Target, universal stress protein G from Vibrionales: MSLNRILMPVDLAYPEVVKREVEMALKLISENGVIDMLYVDDARVHHSMVPTVSGSTFSDKHLSVFDSVQTMLEELVPRPHRGKSIIRNGIVFDEVVIQAKQSNADAIVMASAKPKFRSYLLGSNAAKVVRHAHCSVFVVR

Starting nanobody (VHH): QVQLQESGGGLVQPGGSLRLSCAASGTISRLRIMGWYRQAPGKERELVASIIGSDYKYYAESVEGRFTISRDNVKNTLYLQMNSLKPEDTAMYYCRDYIRESWGQGTQVTVSS

This is the structural model for those sequences.
């Protein structure tokens, strides 16, 4: 299997989980493949962590979120495999499926659930992405 | 590799404050993806706060508003300012560098009346 473009949804609250997603993606990715990191800001998702950013304007928050995704991409992904840092607003599973199609992703690599939930259960976003994605979905535990 | 050394723990009364420090040494690096964890006796180690990039910070709901994570990249030092401490904050506190997969040895925080 040759994976040239992997879409990786990331949760900025859990860098350890993102690191495991990257480790899996690097085992799967083709020699010349790239990893695009996607953050979806979904106001309807309850977080166990409370995000805090400096500044008081919308543009300050957006720049800080983009910087964080870019930081993860730069620090966790070897340079030959670095794709894009992408920020979206909306429902997580919808935006993941839409972005995977728009980017012609060969696969999606994502976490199964948040760390504080039962690890044997597939989280609702992962389950919906598996059901609706046009491409292979690798769920990292 | 980076070596992490926590300090600043101790015994404090409820409502008190402590400031933890985590000094990084070894291979020159920027502390771009860092966190503080804690482990109370008989419990799993849990994430308390994290910082990514220039200023993106996350806090566990149990500490939000009371604790502040910060970083000084000139000194290669991560901080955790802990205010309004409660007995349930009693734990060993650990510094984590996610990129280098490094842990500090921990510093004990004890909050007792």
């Amino acid at each position: 299997m040759s994976l040239n473009r992997i879409l990786m949804p990331v949760d900025l609250a859990y860098p350890e989980v993102v690191k495991r997603e990257v480790e899996m993606a690097l085992k799967l990715i083709s020699e010349n493949g790239v990893i695009d990191m996607l953050y979806v800001d979904d106001a309807r998702v309850h977080h166990s962590m409370v995000p805090t950013v400096s500044g008081s304007t919308f543009s300050d928050k957006h720049l800080s979120v983009f910087d964080s995704v870019q930081t993860m991409l730069e620090e966790l992904v070897p340079r030959p495999h670095r794709g894009k840092s992408i920020i979206r607003n909306g429902i997580v599973f919808d935006e993941v499926v839409i972005q995977a199609k728009q980017s012609n992703a060969d696969a999606i690599v994502m976490a199964s659930a948040k760390p504080k939930f039962r690890s044997y259960l597939l989280g609702s976003n992962a389950a919906k992405v598996v059901r609706h994605a046009h491409c292979s979905v690798f769920v990292v535990r | 590799q980076v070596q992490l050394q926590e300090s600043g723990g101790g015994l404090v009364q409820p409502g008190g404050s402590l400031r933890l420090s985590c000094a990084a040494s070894g291979t020159i690096s920027r502390l771009r993806i860092m966190g503080w964890y804690r482990q109370a006796p008989g419990k799993e180690r849990e994430l308390v706060a994290s910082i990514i990039g220039s200023d993106y910070k996350y806090y566990a709901e149990s500490v939000e508003g009371r604790f502040t994570i910060s970083r000084d990249n000139v000194k290669n030092t991560l901080y955790l300012q802990m205010n309004s401490l409660k007995p349930e904050d009693t734990a060993m506190y650990y510094c984590r560098d996610y990129i280098r997969e490094s842990w500090g040895q921990g510093t004990q925080v004890t909050v007792s009346s």

Numbering runs sequentially along each chain and follows no antibody scheme. The target site combines helical residues, including P15, E16, K19, S64, S68, T71, M72 and E75, with strand residue Y39 and loops carrying L12, A13 and the stretch from S48 to S54. All structures are predicted, and every binding outcome is computed from them rather than measured. Each variant is compared with the parent sequence, the best design up to that point.

## Variant 1: K57R

The sequence containing K57R, in CDR2, is predicted to bind about as tightly as its parent. K57 rests against target T52 and shares a backbone hydrogen bond with it, whereas arginine holds no stable contact. Binder L47 and D55 also lose interactions, apparently at little cost. The parent stands.

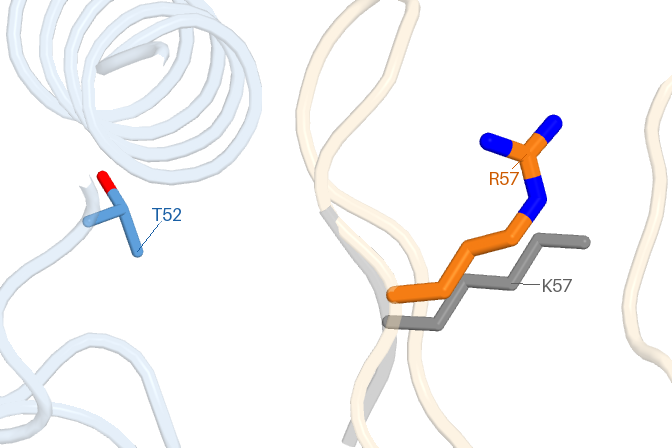
K57R beside target T52, with the old side chain gray, the new one orange and target residues blue. The close-ups each come from a single predicted structure, whose polar contacts are dashed; some don't hold up in repeat predictions, and the text doesn't count them.

## Variant 2: Y59F/Y98W

Following Y59F/Y98W, in CDR2 and CDR3, the nanobody is expected to bind about as strongly as before. F59 keeps the backbone hydrogen bond to target V50 and the contact with T52, while W98 still covers target P15 and E16. Neither tyrosine hydroxyl appears necessary. The pair is not adopted.

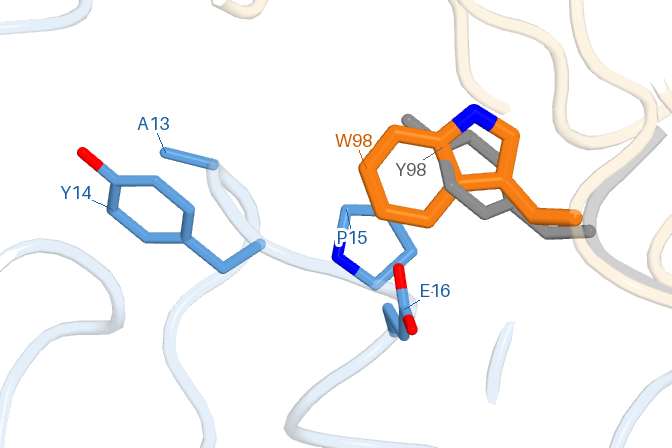
Y98W with target A13, Y14, P15 and E16.

## Variant 3: R32T

Predicted binding under R32T, in CDR1, is preserved. Arginine hydrogen-bonds to target T71 and forms salt bridges with E74 and E75; the shorter threonine only touches E75. Competition from water may limit the value of those charge pairs. R32 stays.

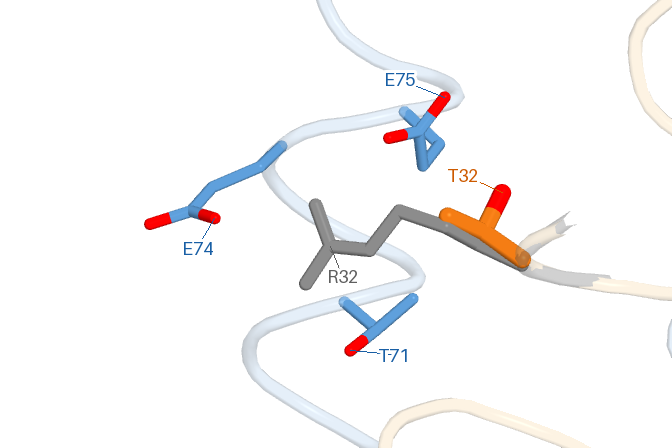
R32T with target T71, E74 and E75.

## Variant 4: Y58K

Y58K, in CDR2, is a predicted loss for binding. Lysine keeps the ring's contacts with target A13, M49 and P51 but not L12, and binder D55 and Y56 each lose an interaction. A long, charged side chain probably suits this largely nonpolar patch poorly, and the mutation is dropped.

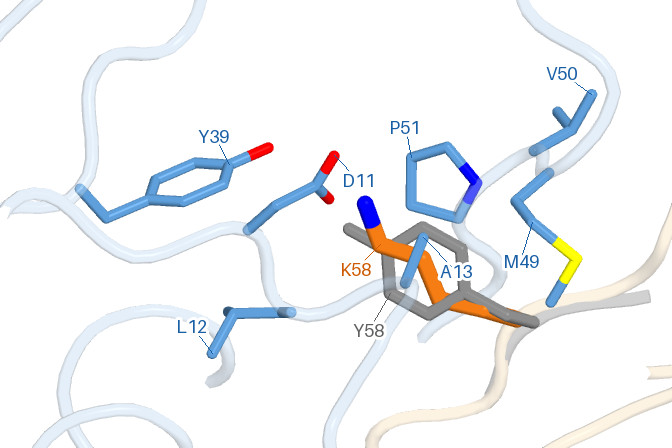
Y58K with target residues including L12, A13, M49 and P51.

## Variant 5: Y56T

For the Y56T variant, the modelled interface binds much the same. The CDR2 tyrosine spreads across target L12, P51, V53, S64, V65 and S68. Threonine covers far less but hydrogen-bonds to S64 and S68, which may compensate. The parent keeps Y56.

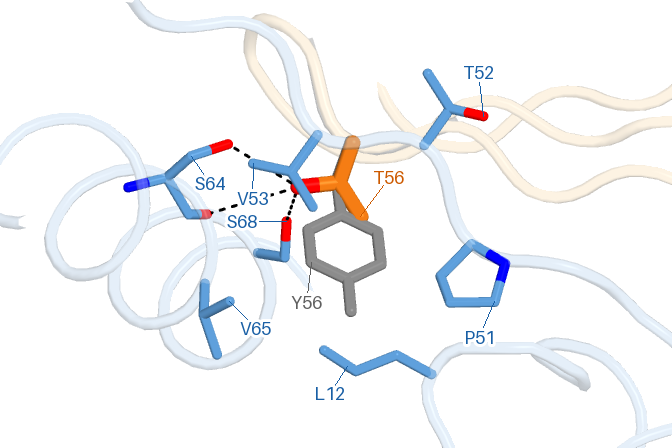
Y56T with target residues including L12, S64, V65 and S68.

## Variant 6: G53L

With G53L, in CDR2, affinity is expected to decrease sharply. Glycine only grazes target D67 and T71, and the variant cannot be placed reliably on the target. Leucine may be too bulky, or the loop may need glycine's backbone freedom. G53 is retained.

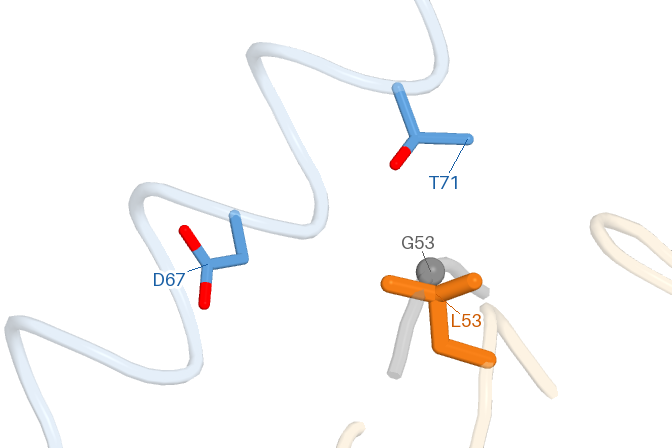
G53L with target D67 and T71.

## Variant 7: D55E

The sequence containing D55E, in CDR2, binds with essentially unchanged predicted tightness. The longer acid keeps one hydrogen bond to target S54 but loses its other contacts there. The binder's own S54 also releases its hydrogen bonds to target D67, suggesting that they are dispensable. The parent is unchanged.

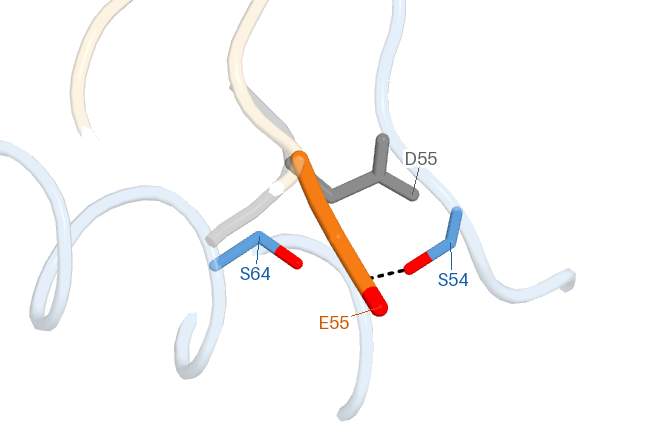
D55E with target S54 and S64.

## Variant 8: Y58N

Following Y58N, the nanobody is predicted to bind more strongly. Like lysine, asparagine touches target A13, M49 and P51 and gives up packing against L12, so these contacts do not explain the difference. A compact, neutral side chain may simply fit more easily. Y58N enters the parent sequence.

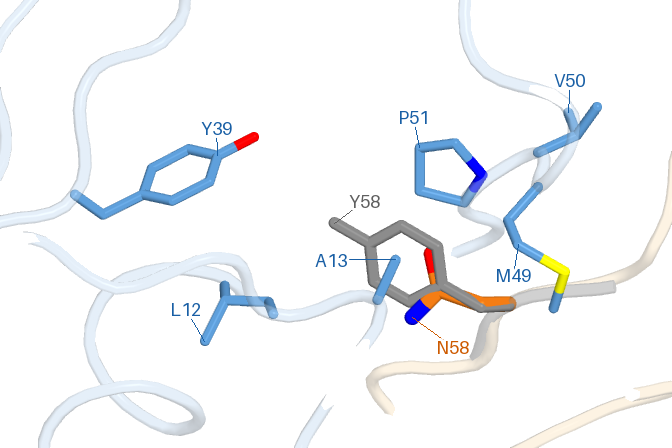
Y58N with target residues including L12, A13, M49 and P51.

## Variant 9: N58V

Computed binding under N58V is preserved. Valine meets the same target residues, A13, M49 and P51, and binder A60 gains a contact with M49. Small size and neutrality thus seem more important than the amide itself. N58 remains.

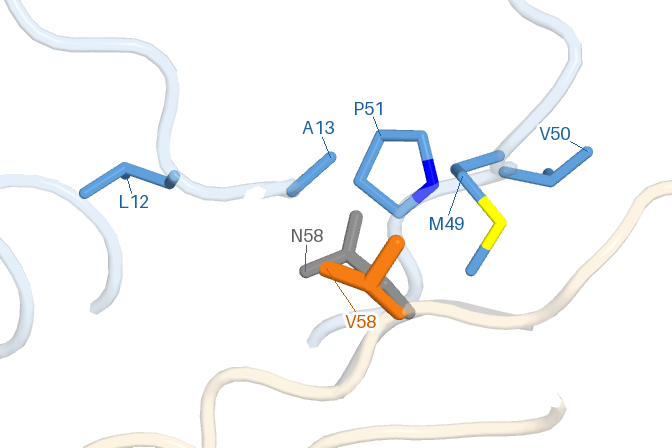
N58V with target L12, A13, M49, V50 and P51.

## Variant 10: E101D

E101D, in CDR3, is a predicted gain for binding. In the parent, glutamate lies against target K19 but close to the like-charged E23. Aspartate forms a salt bridge with K19, and the backbone of binder Y98 gains a hydrogen bond to that lysine. The shorter acid plausibly favors attraction over repulsion. It is carried forward.

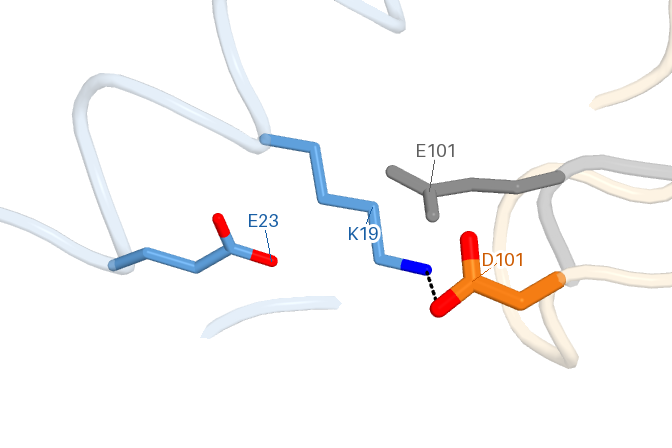
E101D with target K19 and E23.

## Variant 11: I99L

For the I99L variant, in CDR3, the modelled interface binds worse. Isoleucine sits against target E75, whereas leucine only brushes K19, E75 and L76. Branching near the backbone may position the side chain better. Hydrogen bonds from binder S54 to target D67 also disappear, although D55E tolerates that loss. The parent keeps I99.

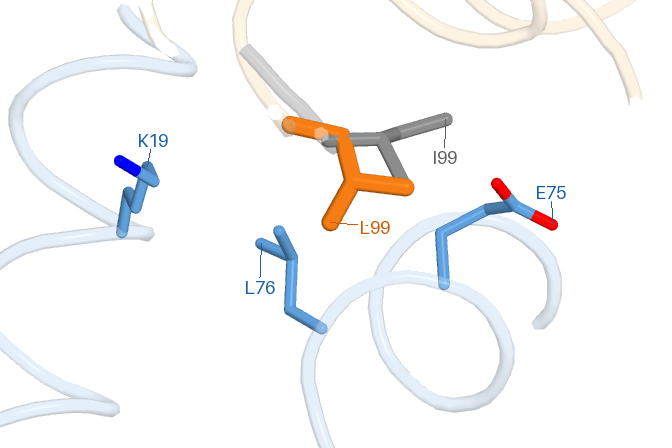
I99L with target K19, E75 and L76.

## Variant 12: Y56N/Y59H

With Y56N/Y59H, both in CDR2, affinity is expected to stay about level. N56 trades packing against target L12 and V65 for a hydrogen bond to S68. H59 gains a backbone hydrogen bond with target V50, and binder Y98 settles against target K19. Gains and losses seem to balance, and neither mutation is kept.

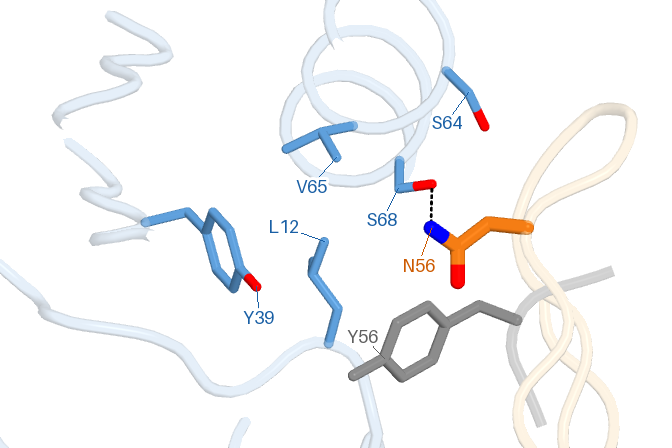
Y56N with target L12, Y39, S64, V65 and S68.

## Variant 13: Y98L/I99V

The sequence containing Y98L/I99V, in CDR3, is predicted to bind more tightly. L98 retains the tyrosine's interactions with target P15, E16 and K19 and adds packing against K19. V99, branched like isoleucine, still meets target E75. The gain comes although binder I52 loses target P15 and binder S54 loses its bonds to target D67. Neither mutation can be credited alone, and both join the parent sequence.

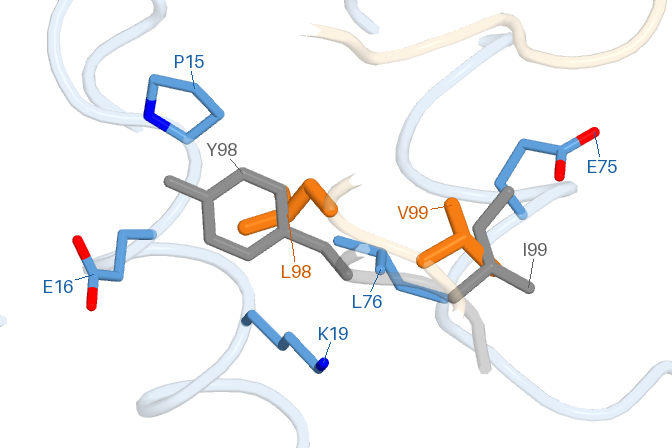
Y98L/I99V with target P15, E16, K19, E75 and L76.

## Variant 14: Y59F

Y59F alone is roughly neutral for predicted binding. In this parent, tyrosine only skims target S48 and V50, and phenylalanine is similarly peripheral beside S48 and M49. The hydroxyl appears to contribute little, and the parent stands.

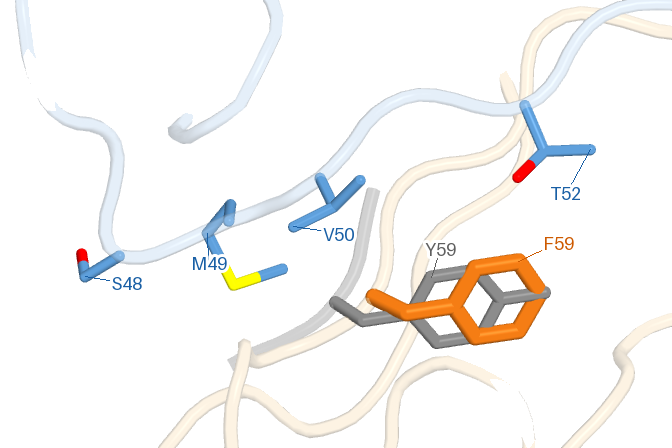
Y59F with target S48, M49, V50 and T52.

## Variant 15: I52Q

For the I52Q variant, in CDR2, the modelled interface binds far worse. Isoleucine nestles among target L12, S68, T71 and M72. Glutamine instead hydrogen-bonds to S68 and the L12 backbone, while binder S54 regains its bonds to target D67. These polar interactions apparently cannot replace hydrophobic packing, and I52 stays.

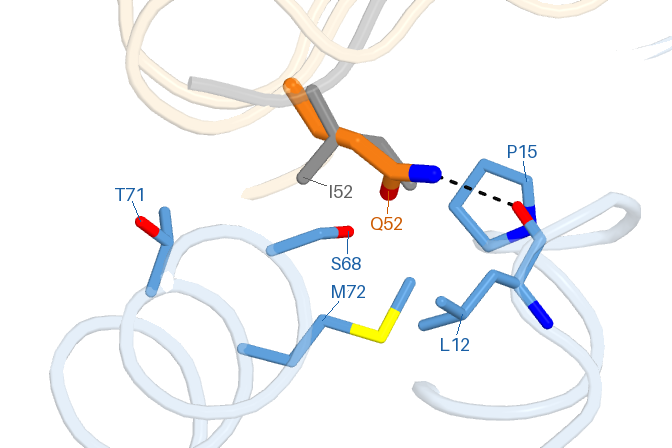
I52Q with target L12, P15, S68, T71 and M72.

## Variant 16: I52R/R96W

With I52R/R96W, in CDR2 and CDR3, affinity is expected to fall steeply. No reliable binding arrangement emerges. The pair puts a charge where I52 meets target L12 and M72 and removes the salt bridge from R96 to target E16. I52Q makes position 52 a plausible cause, but the two effects are not separated. Both mutations are discarded.

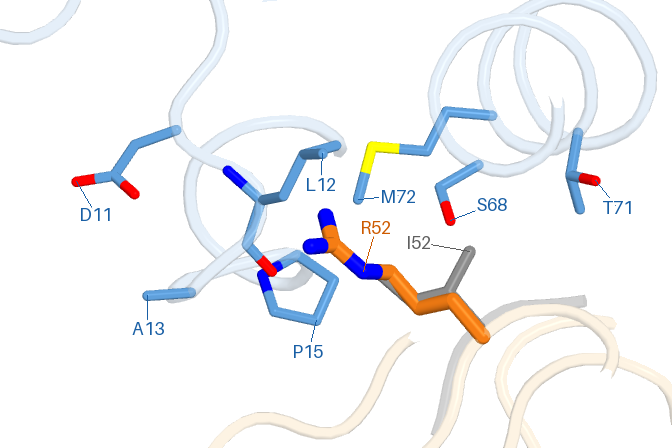
I52R, superimposed on the earlier design's pose, with target residues including L12, S68, T71 and M72.

## Variant 17: R32K

The sequence containing R32K is predicted to bind about as tightly as the parent. Lysine touches target T71 and E75 without arginine's hydrogen bond or salt bridges, and binder V99 loses its E75 contact. As with R32T, those polar links appear expendable. The mutation is not adopted.

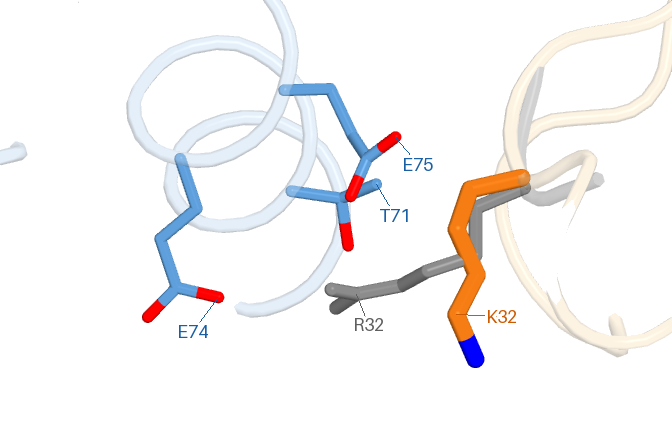
R32K with target T71, E74 and E75.

## Variant 18: D55N

Following D55N, computed binding is about as strong as before. Asparagine keeps the hydrogen bond to target S64 and adds contact with target S54, suggesting that the negative charge is unnecessary. The parent retains D55.

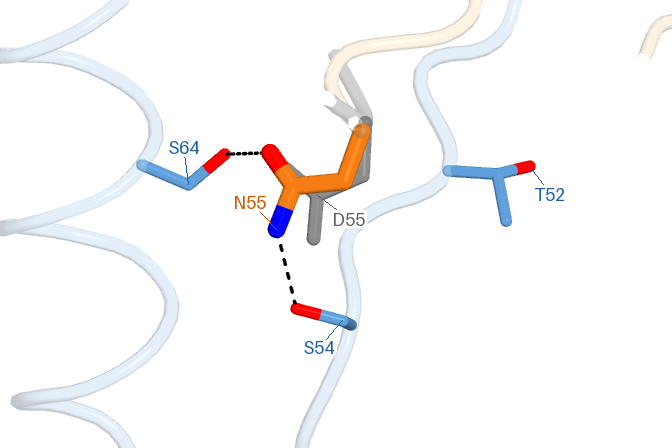
D55N with target T52, S54 and S64.

## Final design

The best design carries Y58N/Y98L/I99V/E101D. It has a confidently modelled interface and is predicted to bind far better than the starting nanobody.

Final sequence: QVQLQESGGGLVQPGGSLRLSCAASGTISRLRIMGWYRQAPGKERELVASIIGSDYKNYAESVEGRFTISRDNVKNTLYLQMNSLKPEDTAMYYCRDLVRDSWGQGTQVTVSS

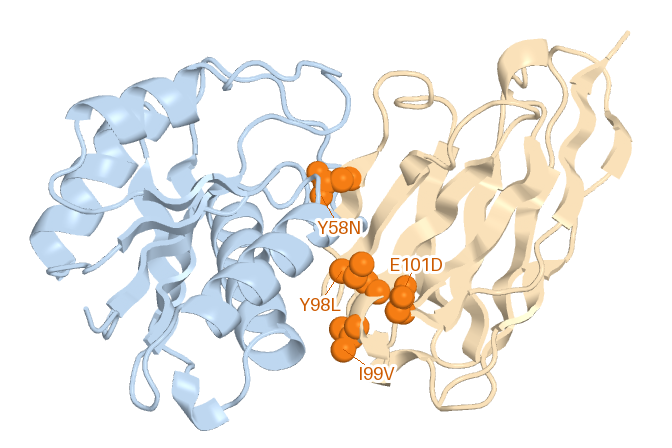
The whole final complex, with the target pale blue, the binder pale orange and side chains that differ from the start as orange spheres.

## What the target wants

The predictions favor a hydrophobic center, with binder I52 against target L12, S68, T71 and M72, and glycine next to it at position 53. Binder I33, never varied, covers target P15, M72 and E75 alongside. Position 58 does best with a small, neutral residue, either valine or asparagine; in the final model, asparagine hydrogen-bonds to the target L12 backbone.

In CDR3, the predictions favor L98 and V99 together, against target P15, E16, K19 and E75, while R96 remains paired with target E16. Aspartate is preferred to glutamate at binder position 101, although its salt bridge to target K19 is not evident in the final model.

Binder positions 32, 55, 56, 57 and 59 tolerate the substitutions tried, even when contacts disappear. The changes to avoid are a polar residue at 52, the I52R/R96W pair, bulk at 53, lysine at 58 and leucine at 99.